# Minibinder design against pyruvate synthase

This site on pyruvate synthase poses a mixed chemical problem. Aliphatic and aromatic side chains lie among charged groups and exposed backbone, across helices, a strand and loops. A binder has to cover the greasy parts without stranding the polar ones away from water.

Target sequence: MIAMYEIRFHGRGGQGAVTASRILAAAAFLEGKYAVSFPFFGTERRGAPVTAFTRIDENEIYVKSQIYDPDIIVVLDTYVLRTSNVTDGLKSGGIAVINSPLPPESFNLNAKVATVDAVGIAVKHGLGSRANPVINTSMIGAFAKATGLVSLESVLKSTETNVPGKVKENLDAVKEAYESVKVGW

Starting binder, 65 residues: MKKVIVNSEKELEELRKEVKAKSGDGRVLDVIDNEGPKDGDTQDFLFYLEDDGKLEAIKVTLKKQ

The two are predicted to dock like this:
Amino acid sequence: MIAMYEIRFHGRGGQGAVTASRILAAAAFLEGKYAVSFPFFGTERRGAPVTAFTRIDENEIYVKSQIYDPDIIVVLDTYVLRTSNVTDGLKSGGIAVINSPLPPESFNLNAKVATVDAVGIAVKHGLGSRANPVINTSMIGAFAKATGLVSLESVLKSTETNVPGKVKENLDAVKEAYESVKVGW
Amino acid sequence: MKKVIVNSEKELEELRKEVKAKSGDGRVLDVIDNEGPKDGDTQDFLFYLEDDGKLEAIKVTLKKQ
């Protein structure tokens, strides 16, 4: 499929959904594709759900509106599954990439589900604290494997450029997430 | 990562054009860095370009006077 892909990220404040969206866009861009990345433009409150968007296409993209009908959603924290309708507008046959240690069949969603234990990976590699693990880079590794939209190599290069520190640890986490994501289809 | 400060929207656009001209394929990806906007005094951007198979990023701060 060479059509435009629309990806919506869902997280909580501080989990790096905007940065995850940026890492994905830059990875696609590095592969010669066109991309846009932008946060939800609206009234934000501390602790509220955070949404970010990525579009990827083989052709130049001129659409910059919100993504109401995503092809893929990325759920950085399952807490938002309980507090938000994260699958709202997800296209039929759409993919949900979820941060969870549970297998994909544990989720009763109208979606193709992939899961990765990004918290466990963050702890293993010393990314953040146990209370505030850095999980966003791992989610893009899992995304790459589950969707095939970007290569692991491009994600690694984008991650290296975009993380503020602990570069090696982030790259190792991306690789582990790519290798360990459970794809439910 | 290279960091650049510009003092007007005009300078920002000129920088964007310079980055685009430097890229191998004439493309630039630019994004607004909304993580922690500073009360309207500055606005941060990231400009990405591909250079010899490598992704380069420039952090750009727009100081609004």
């Amino acid at each position: 499929m060479i059509a435009m892909y629309e990806i919506r990220f869902h997280g909580r404040g501080g989990q790096g959904a905007v940065t995850a969206s940026r890492i994905l866009a830059a990875a696609a861009f590095l592969e010669g594709k066109y991309a846009v990345s932008f946060p939800f433009f609206g009234t934000e409150r501390r602790g509220a759900p955070v949404t970010a968007f990525t579009r990827i296409d083989e052709n130049e993209i001129y659409v910059k509106s919100q993504i109401y009908d995503p092809d893929i959603i990325v759920v950085l924290d399952t807490y938002v599954l309980r507090t938000s309708n994260v699958t709202d507008g997800l296209k039929s046959g759409g993919i949900a990439v979820i941060n969870s240690p549970l297998p994909p069949e544990s989720f009763n969603l109208n979606a193709k589900v992939a899961t990765v234990d990004a918290v466990g990976i963050a702890v293993k590699h010393g990314l953040g604290s146990r209370a505030n693990p850095v999980i966003n880079t791992s989610m893009i590794g899992a995304f790459a494997k589950a969707t095939g939209l970007v290569s692991l190599e491009s994600v690694l290069k984008s991650t290296e450029t975009n993380v503020p520190g602990k570069v090696k640890e982030n790259l190792d986490a991306v690789k582990e997430a790519y290798e360990s994501v459970k794809v439910g289809w | 990562m290279k960091k650049v400060i510009v003092n007007s929207e005009k300078e920002l656009e000129e920088l964007r054009k310079e980055v685009k001209a430097k890229s191998g394929d004439g493309r630039v990806l630019d994004v607004i860095d909304n993580e922690g906007p500073k009360d309207g005094d500055t606005q941060d951007f990231l400009f990405y370009l591909e250079d010899d198979g490598k992704l380069e990023a420039i952090k750009v701060t727009l100081k609004k006077q």

Nothing was tested at the bench; all structures and binding effects came from a model. Substitutions always refer to the binder, and each variant was built on, and compared with, the best design so far.

## Leu46Tyr

Leu46, in the binder's third strand, lay against the target's helical Arg22. Tyrosine brought a predicted gain and was kept. It still touched Arg22, which gained a hydrogen bond from binder Tyr48 but lost its salt bridge to binder Asp33. An aromatic ring may suit arginine's flat, charged end better than leucine does.

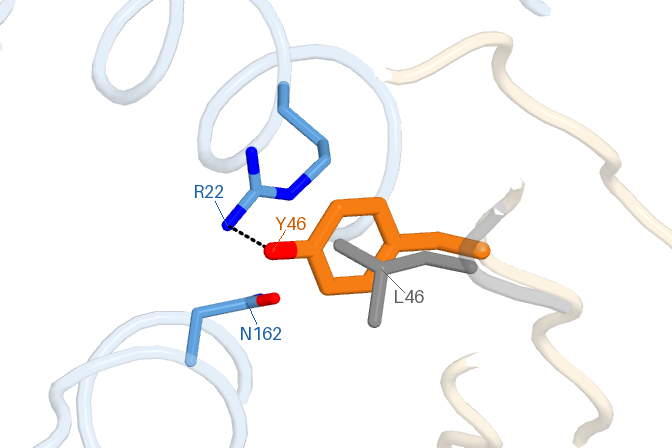
Leu46Tyr beside target Arg22 and Asn162, with the old side chain gray, the new one orange and target residues blue. In every panel, a dashed line is a polar contact in that particular model; the description keeps to bonds found in a majority of the models.

## Lys38Glu + Glu50Met + Leu55Ala

In the binder, loop residue Lys38 paired with target Glu44, and strand residue Glu50 touched target Leu30. Leu55, in the fourth strand, covered target Phe29, Leu30, Ser158 and Thr161. Computed binding went down. The Glu44 salt bridge disappeared, Met50 met Phe29, and Ala55 no longer reached Ser158 or Thr161. Either the charge reversal or the smaller side chain could have been responsible.

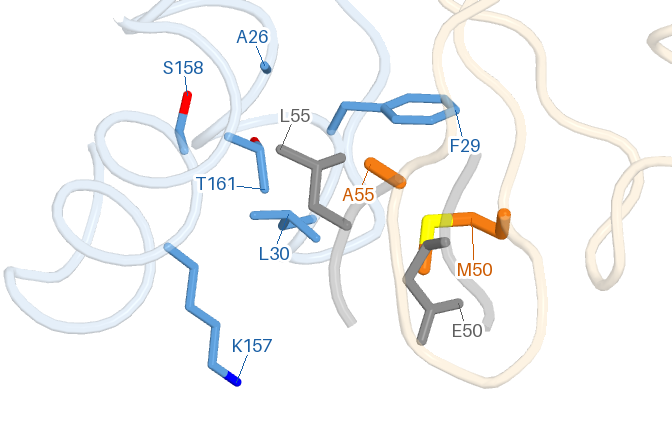
Leu55Ala and Glu50Met near target Phe29, Leu30, Ser158 and Thr161.

## Ala57Ser

Ala57, in the binder's fourth strand, only grazed target Thr161. The serine variant was predicted to bind more weakly. Its contact was just as marginal, so the interface offered no clear explanation.

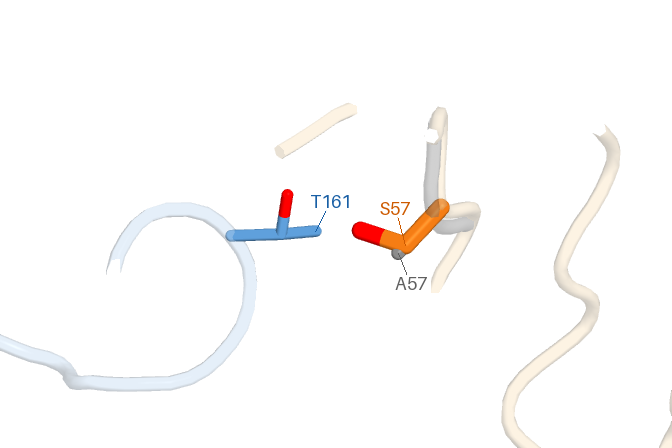
Ala57Ser next to target Thr161.

## Gly24Ser + Val31Thr + Glu50Met

The binder's loop residue Gly24 had no lasting contact, Val31 in its second strand touched target Arg22 and Ser37, and Glu50 touched target Leu30. Computed binding rose, and all three substitutions were carried forward. Ser24 stayed clear of the target, Thr31 kept valine's partners, and Met50 spanned target Phe29 and Leu30. Binder Asp33 also regained its salt bridge to Arg22. Methionine plausibly suited the hydrophobic patch, but it had also appeared in a losing combination and could not be credited alone.

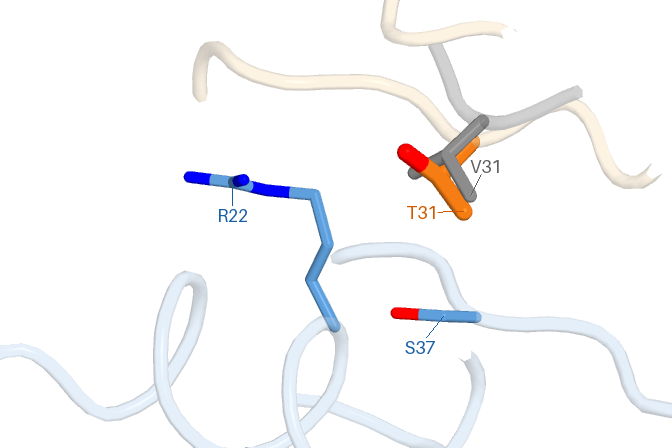
Val31Thr beside target Arg22 and Ser37.

## Asn34Asp + Met50Ala + Leu55Phe

Binder loop residue Asn34 brushed target Pro39, Met50 covered target Phe29 and Leu30, and Leu55 touched Phe29 and Thr161. The result was a large predicted loss. Asp34 made only glancing contacts and Ala50 scarcely reached Phe29, while Phe55 traded Phe29 for target Ala26, Leu30 and Ser158. Poorer coverage of the Phe29 ring was one possible cause.

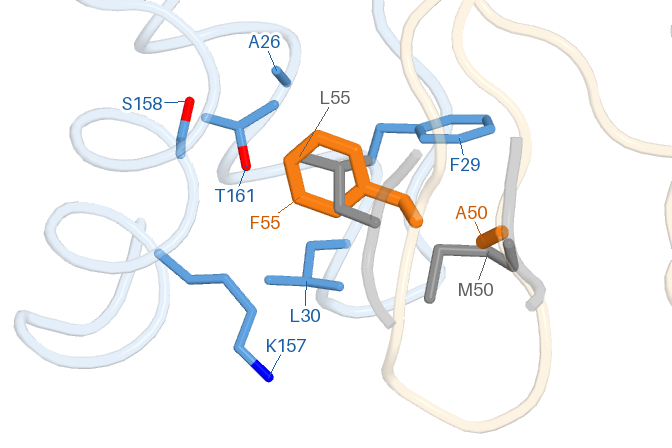
Leu55Phe and Met50Ala near target Ala26, Phe29, Leu30 and Thr161.

## Arg27Gln + Ile32Leu + Tyr46Arg

Arg27, in a binder loop, hydrogen-bonded to the backbone of target Phe29 and Lys33 and rested against Phe29, Gly32 and Tyr34. Binder strand residue Ile32 touched target Pro39 and Phe41, and Tyr46 touched Arg22. Computed binding fell sharply. Gln27 retained only its Phe29 contact, Leu32 lost Phe41, and Arg46 hydrogen-bonded to target Asn162 but placed a positive charge beside Arg22. Lost backbone bonds and charge repulsion may both have contributed.

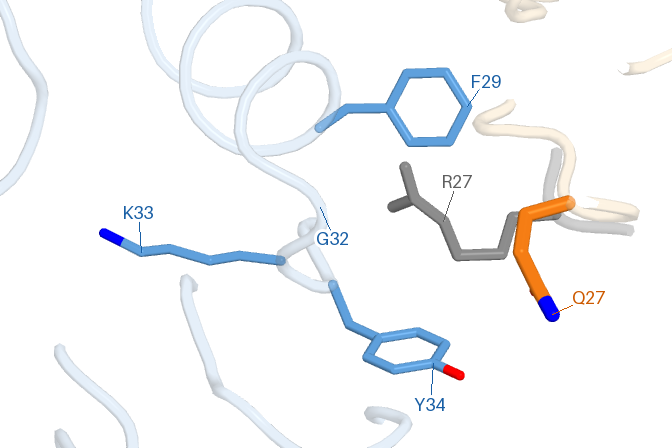
Arg27Gln near target Phe29, Gly32, Lys33 and Tyr34.

## Arg27Phe

This variant changed only binder Arg27, with its bonds to the backbone of target Phe29 and Lys33. It was predicted to bind much more weakly. The new ring touched target Phe29 and Tyr34 but could not donate hydrogen bonds, suggesting that aromatic contact was not enough here.

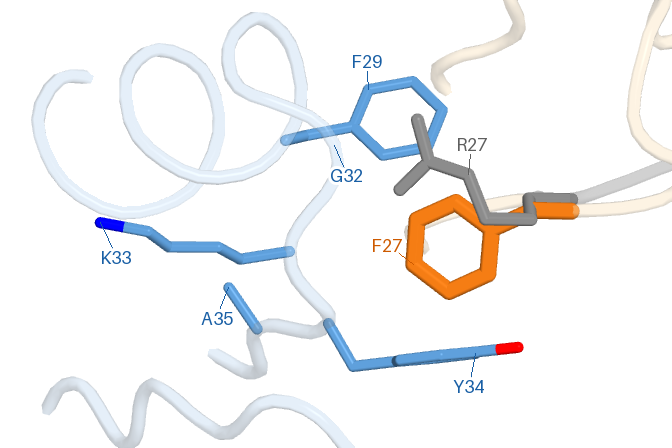
Arg27Phe near target Phe29, Lys33 and Tyr34.

## Met1Leu

The binder's first residue made faint contact with target Thr161. Leucine left computed binding essentially unchanged and was not adopted. It had no persistent contact, as might be expected at a peripheral chain end.

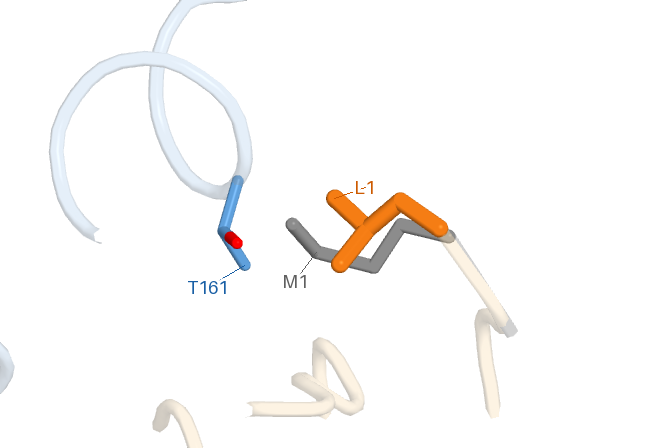
Met1Leu with target Thr161.

## Arg27Gln + Asp33Ser + Tyr46Asp

Binder Arg27 held the target backbone, while loop residue Asp33 formed a salt bridge with target Arg22 and Tyr46 lay against it. A large predicted loss followed. Gln27 again lacked the backbone bonds. Asp46 took over the salt bridge, but binder Tyr48 no longer rested on Arg22, and binder Lys59 sat near that like charge. The new ion pair apparently could not offset the other changes.

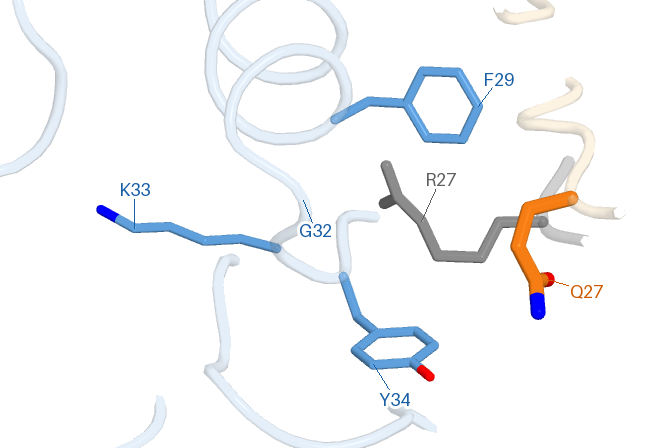
Arg27Gln with target Phe29, Gly32, Lys33 and Tyr34.

## Thr31Ile

Binder Thr31 touched target Arg22 and Ser37. With isoleucine, predicted binding stayed about level, and threonine was retained. Ile31 kept both partners, although binder Asp33 lost its salt bridge. Neither the hydroxyl nor that ion pair seemed essential.

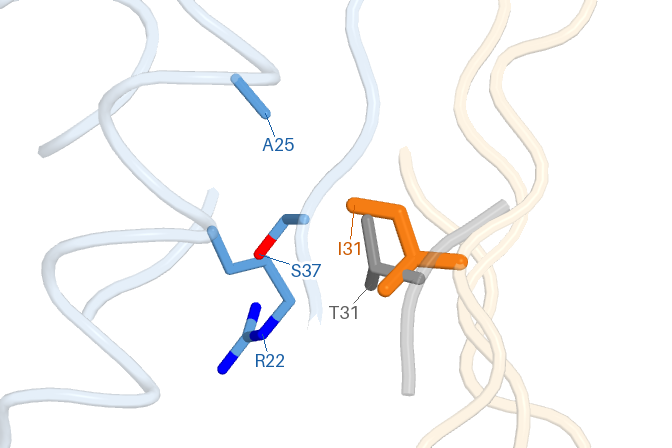
Thr31Ile among target Arg22, Ala25 and Ser37.

## Met50Gln

Binder Met50 covered target Phe29 and Leu30. Glutamine made no appreciable predicted difference and was set aside. It touched only Leu30, while binder Leu55 gained contact with Leu30 and a backbone hydrogen bond to target Thr161, perhaps compensating.

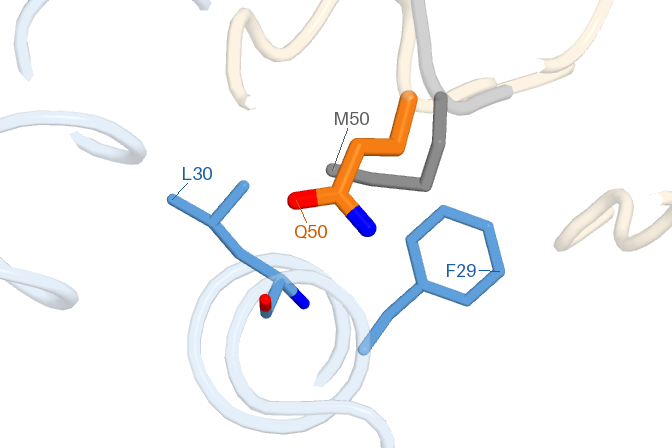
Met50Gln beside target Phe29 and Leu30.

## Arg27Gln

Here glutamine alone replaced the binder arginine that spanned target Phe29, Gly32, Lys33 and Tyr34. Computed binding dropped. Only the Phe29 contact survived. Glutamine can donate hydrogen bonds, but it was probably too short to reach the backbone carbonyls.

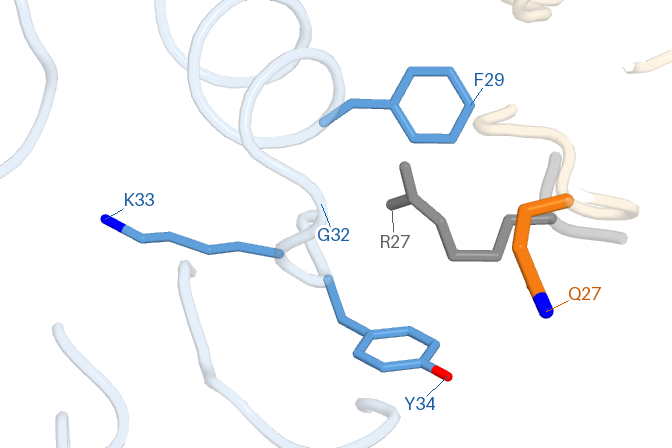
The single substitution Arg27Gln near target Phe29, Gly32, Lys33 and Tyr34.

## Arg27Glu

Glutamate took the place of the same backbone-bonding arginine. This variant was predicted to bind far more weakly. Like glutamine, it touched only target Phe29. A negative charge facing carbonyl oxygens could explain the larger penalty.

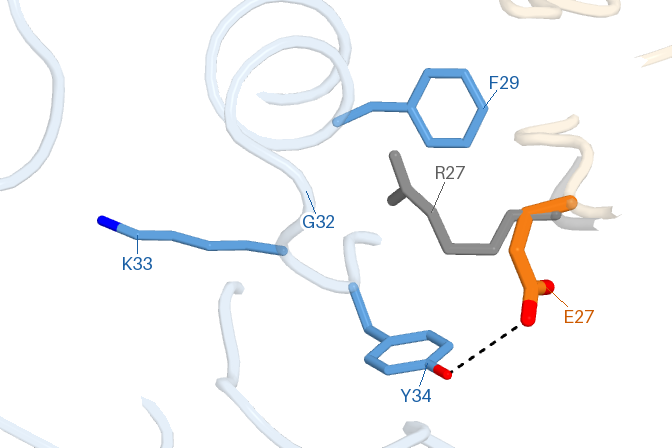
Arg27Glu near target Phe29, Gly32, Lys33 and Tyr34.

## Glu35Leu

Glu35, in a binder loop, touched target Val18. Computed binding hardly moved, and glutamate stayed. Leucine met target Pro39 instead, apparently exchanging one modest contact for another.

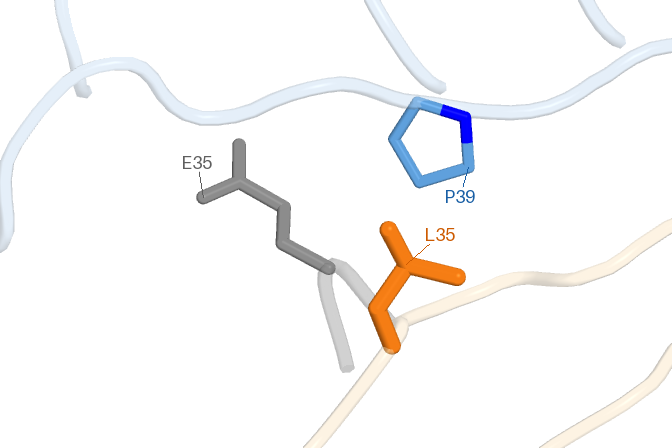
Glu35Leu near target Pro39, with the old binder superimposed on the new pose.

## Asp30Lys

Asp30, in the binder's second strand, had no consistent target partner. Reversing its charge gave a predicted gain, and the lysine was kept. Lys30 had no partner either, but nearby binder Ile32 gained a backbone-to-backbone hydrogen bond with target Ser37 and a contact with Phe38. The effect was probably indirect, perhaps through better alignment of the two strands.

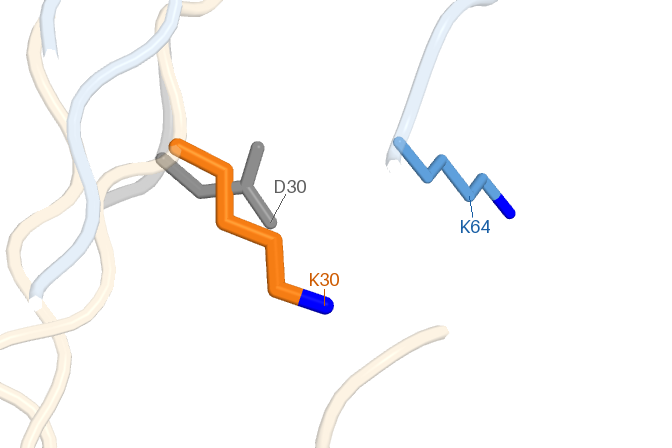
Asp30Lys with target Lys64.

## Gly36Pro + Pro37Leu + Leu49Tyr

The binder's loop residues Gly36 and Pro37 made no lasting contacts, and strand residue Leu49 skimmed target Phe29. The variant was predicted to bind more tightly and became the best design so far. Pro36 remained clear of the target, Leu37 grazed target Gly42, and Tyr49 still only skimmed Phe29. These contacts explained little. Moving the proline may have reshaped the loop, but no substitution was tested separately.

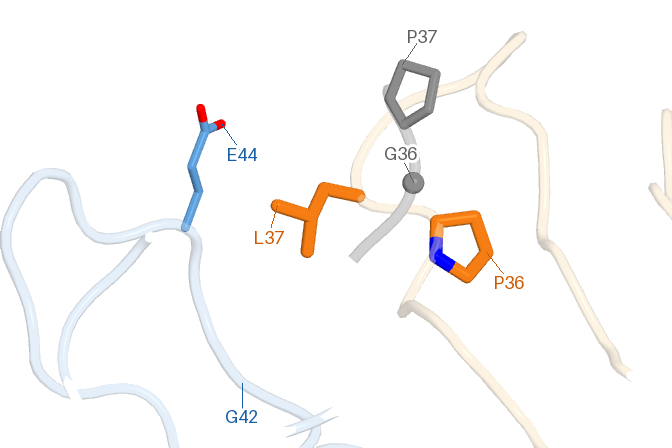
Pro37Leu and Gly36Pro near target Gly42 and Glu44, with the old binder superimposed on the new pose.

## Arg27Ser + Glu35Leu + Leu55Gln

Binder Arg27 still held the target backbone. Glu35 now touched target Phe41 and hydrogen-bonded to the Gly42 backbone, while Leu55 touched target Phe29 and Thr161. Computed binding went down steeply. The binder shifted, Ser27 and Leu35 had no stable contacts, and Gln55 hydrogen-bonded to the backbone of target Ala26. Binder Leu29 and Thr31 also lost contacts. Removing Arg27 probably contributed, given the earlier single substitutions.

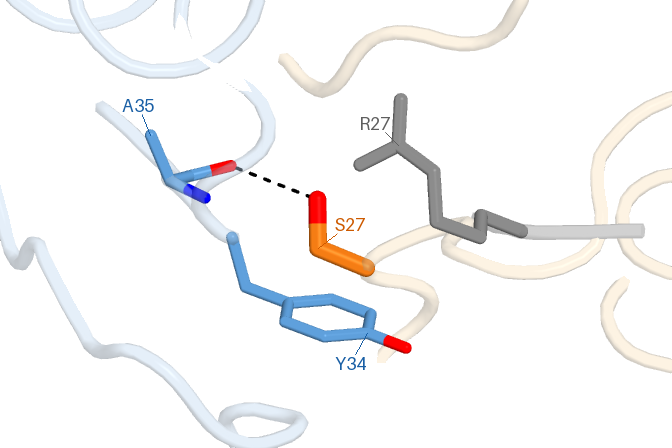
Arg27Ser near target Tyr34 and Ala35, with the old binder superimposed on the new pose.

## Thr31Asn + Leu37Val + Tyr46Phe

Binder Thr31 touched target Arg22 and Ser37, Leu37 grazed Gly42, and Tyr46 lay against Arg22. The predicted loss was large. Asn31 added hydrogen bonds to the side chain and backbone of Ser37, Val37 lost contact, and Phe46 stayed on Arg22. The contacts did not account for the loss. Asparagine's poor fit in strands or the missing tyrosine hydroxyl might have mattered.

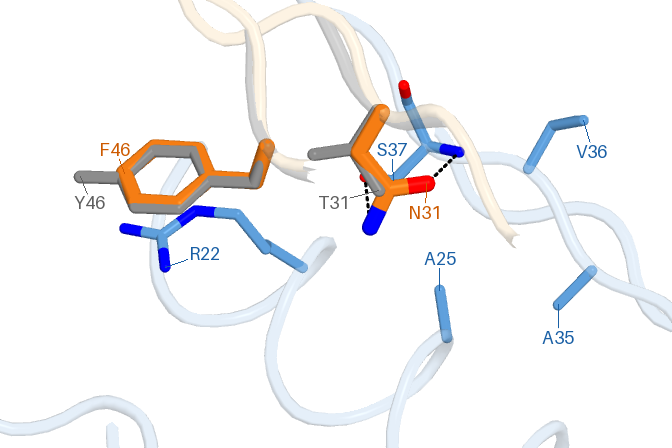
Thr31Asn and Tyr46Phe near target Arg22, Ala25 and Ser37.

## What the target wants from a binder

The best design overall carried Gly24Ser + Asp30Lys + Val31Thr + Gly36Pro + Pro37Leu + Leu46Tyr + Leu49Tyr + Glu50Met. It was predicted to bind far more tightly than the start, with a confidently modelled interface.

Final binder: MKKVIVNSEKELEELRKEVKAKSSDGRVLKTIDNEPLKDGDTQDFYFYYMDDGKLEAIKVTLKKQ

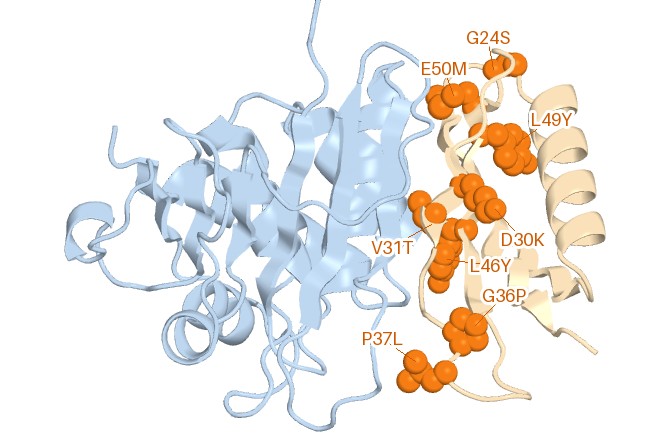
The final complex, with the target pale blue, the binder pale orange and side chains that differ from the start as orange spheres.

The predictions most clearly favored arginine at binder position 27, a long hydrogen-bond donor reaching the backbone of target Phe29 and Lys33. Around target Arg22, they favored tyrosine at binder position 46 and accepted either threonine or isoleucine at 31. Binder Tyr48, never varied, hydrogen-bonded to both Arg22 and Asn162.

Binder Leu29, Met50 and Leu55 covered the hydrophobic helical face around target Phe29, with glutamine tolerated at 50. Binder Ile32 paired with the backbone of target Ser37 and touched Phe38, Pro39 and Phe41, while Glu35 reached the Gly42 backbone. Lysine was preferred to aspartate at binder position 30, despite making no direct contact.

The predictions argued against replacing binder Arg27 or putting serine at 57. Charged residues at 46, alanine at 50, asparagine at 31 and replacements of Leu55 also looked unfavorable, though each was seen only alongside other substitutions.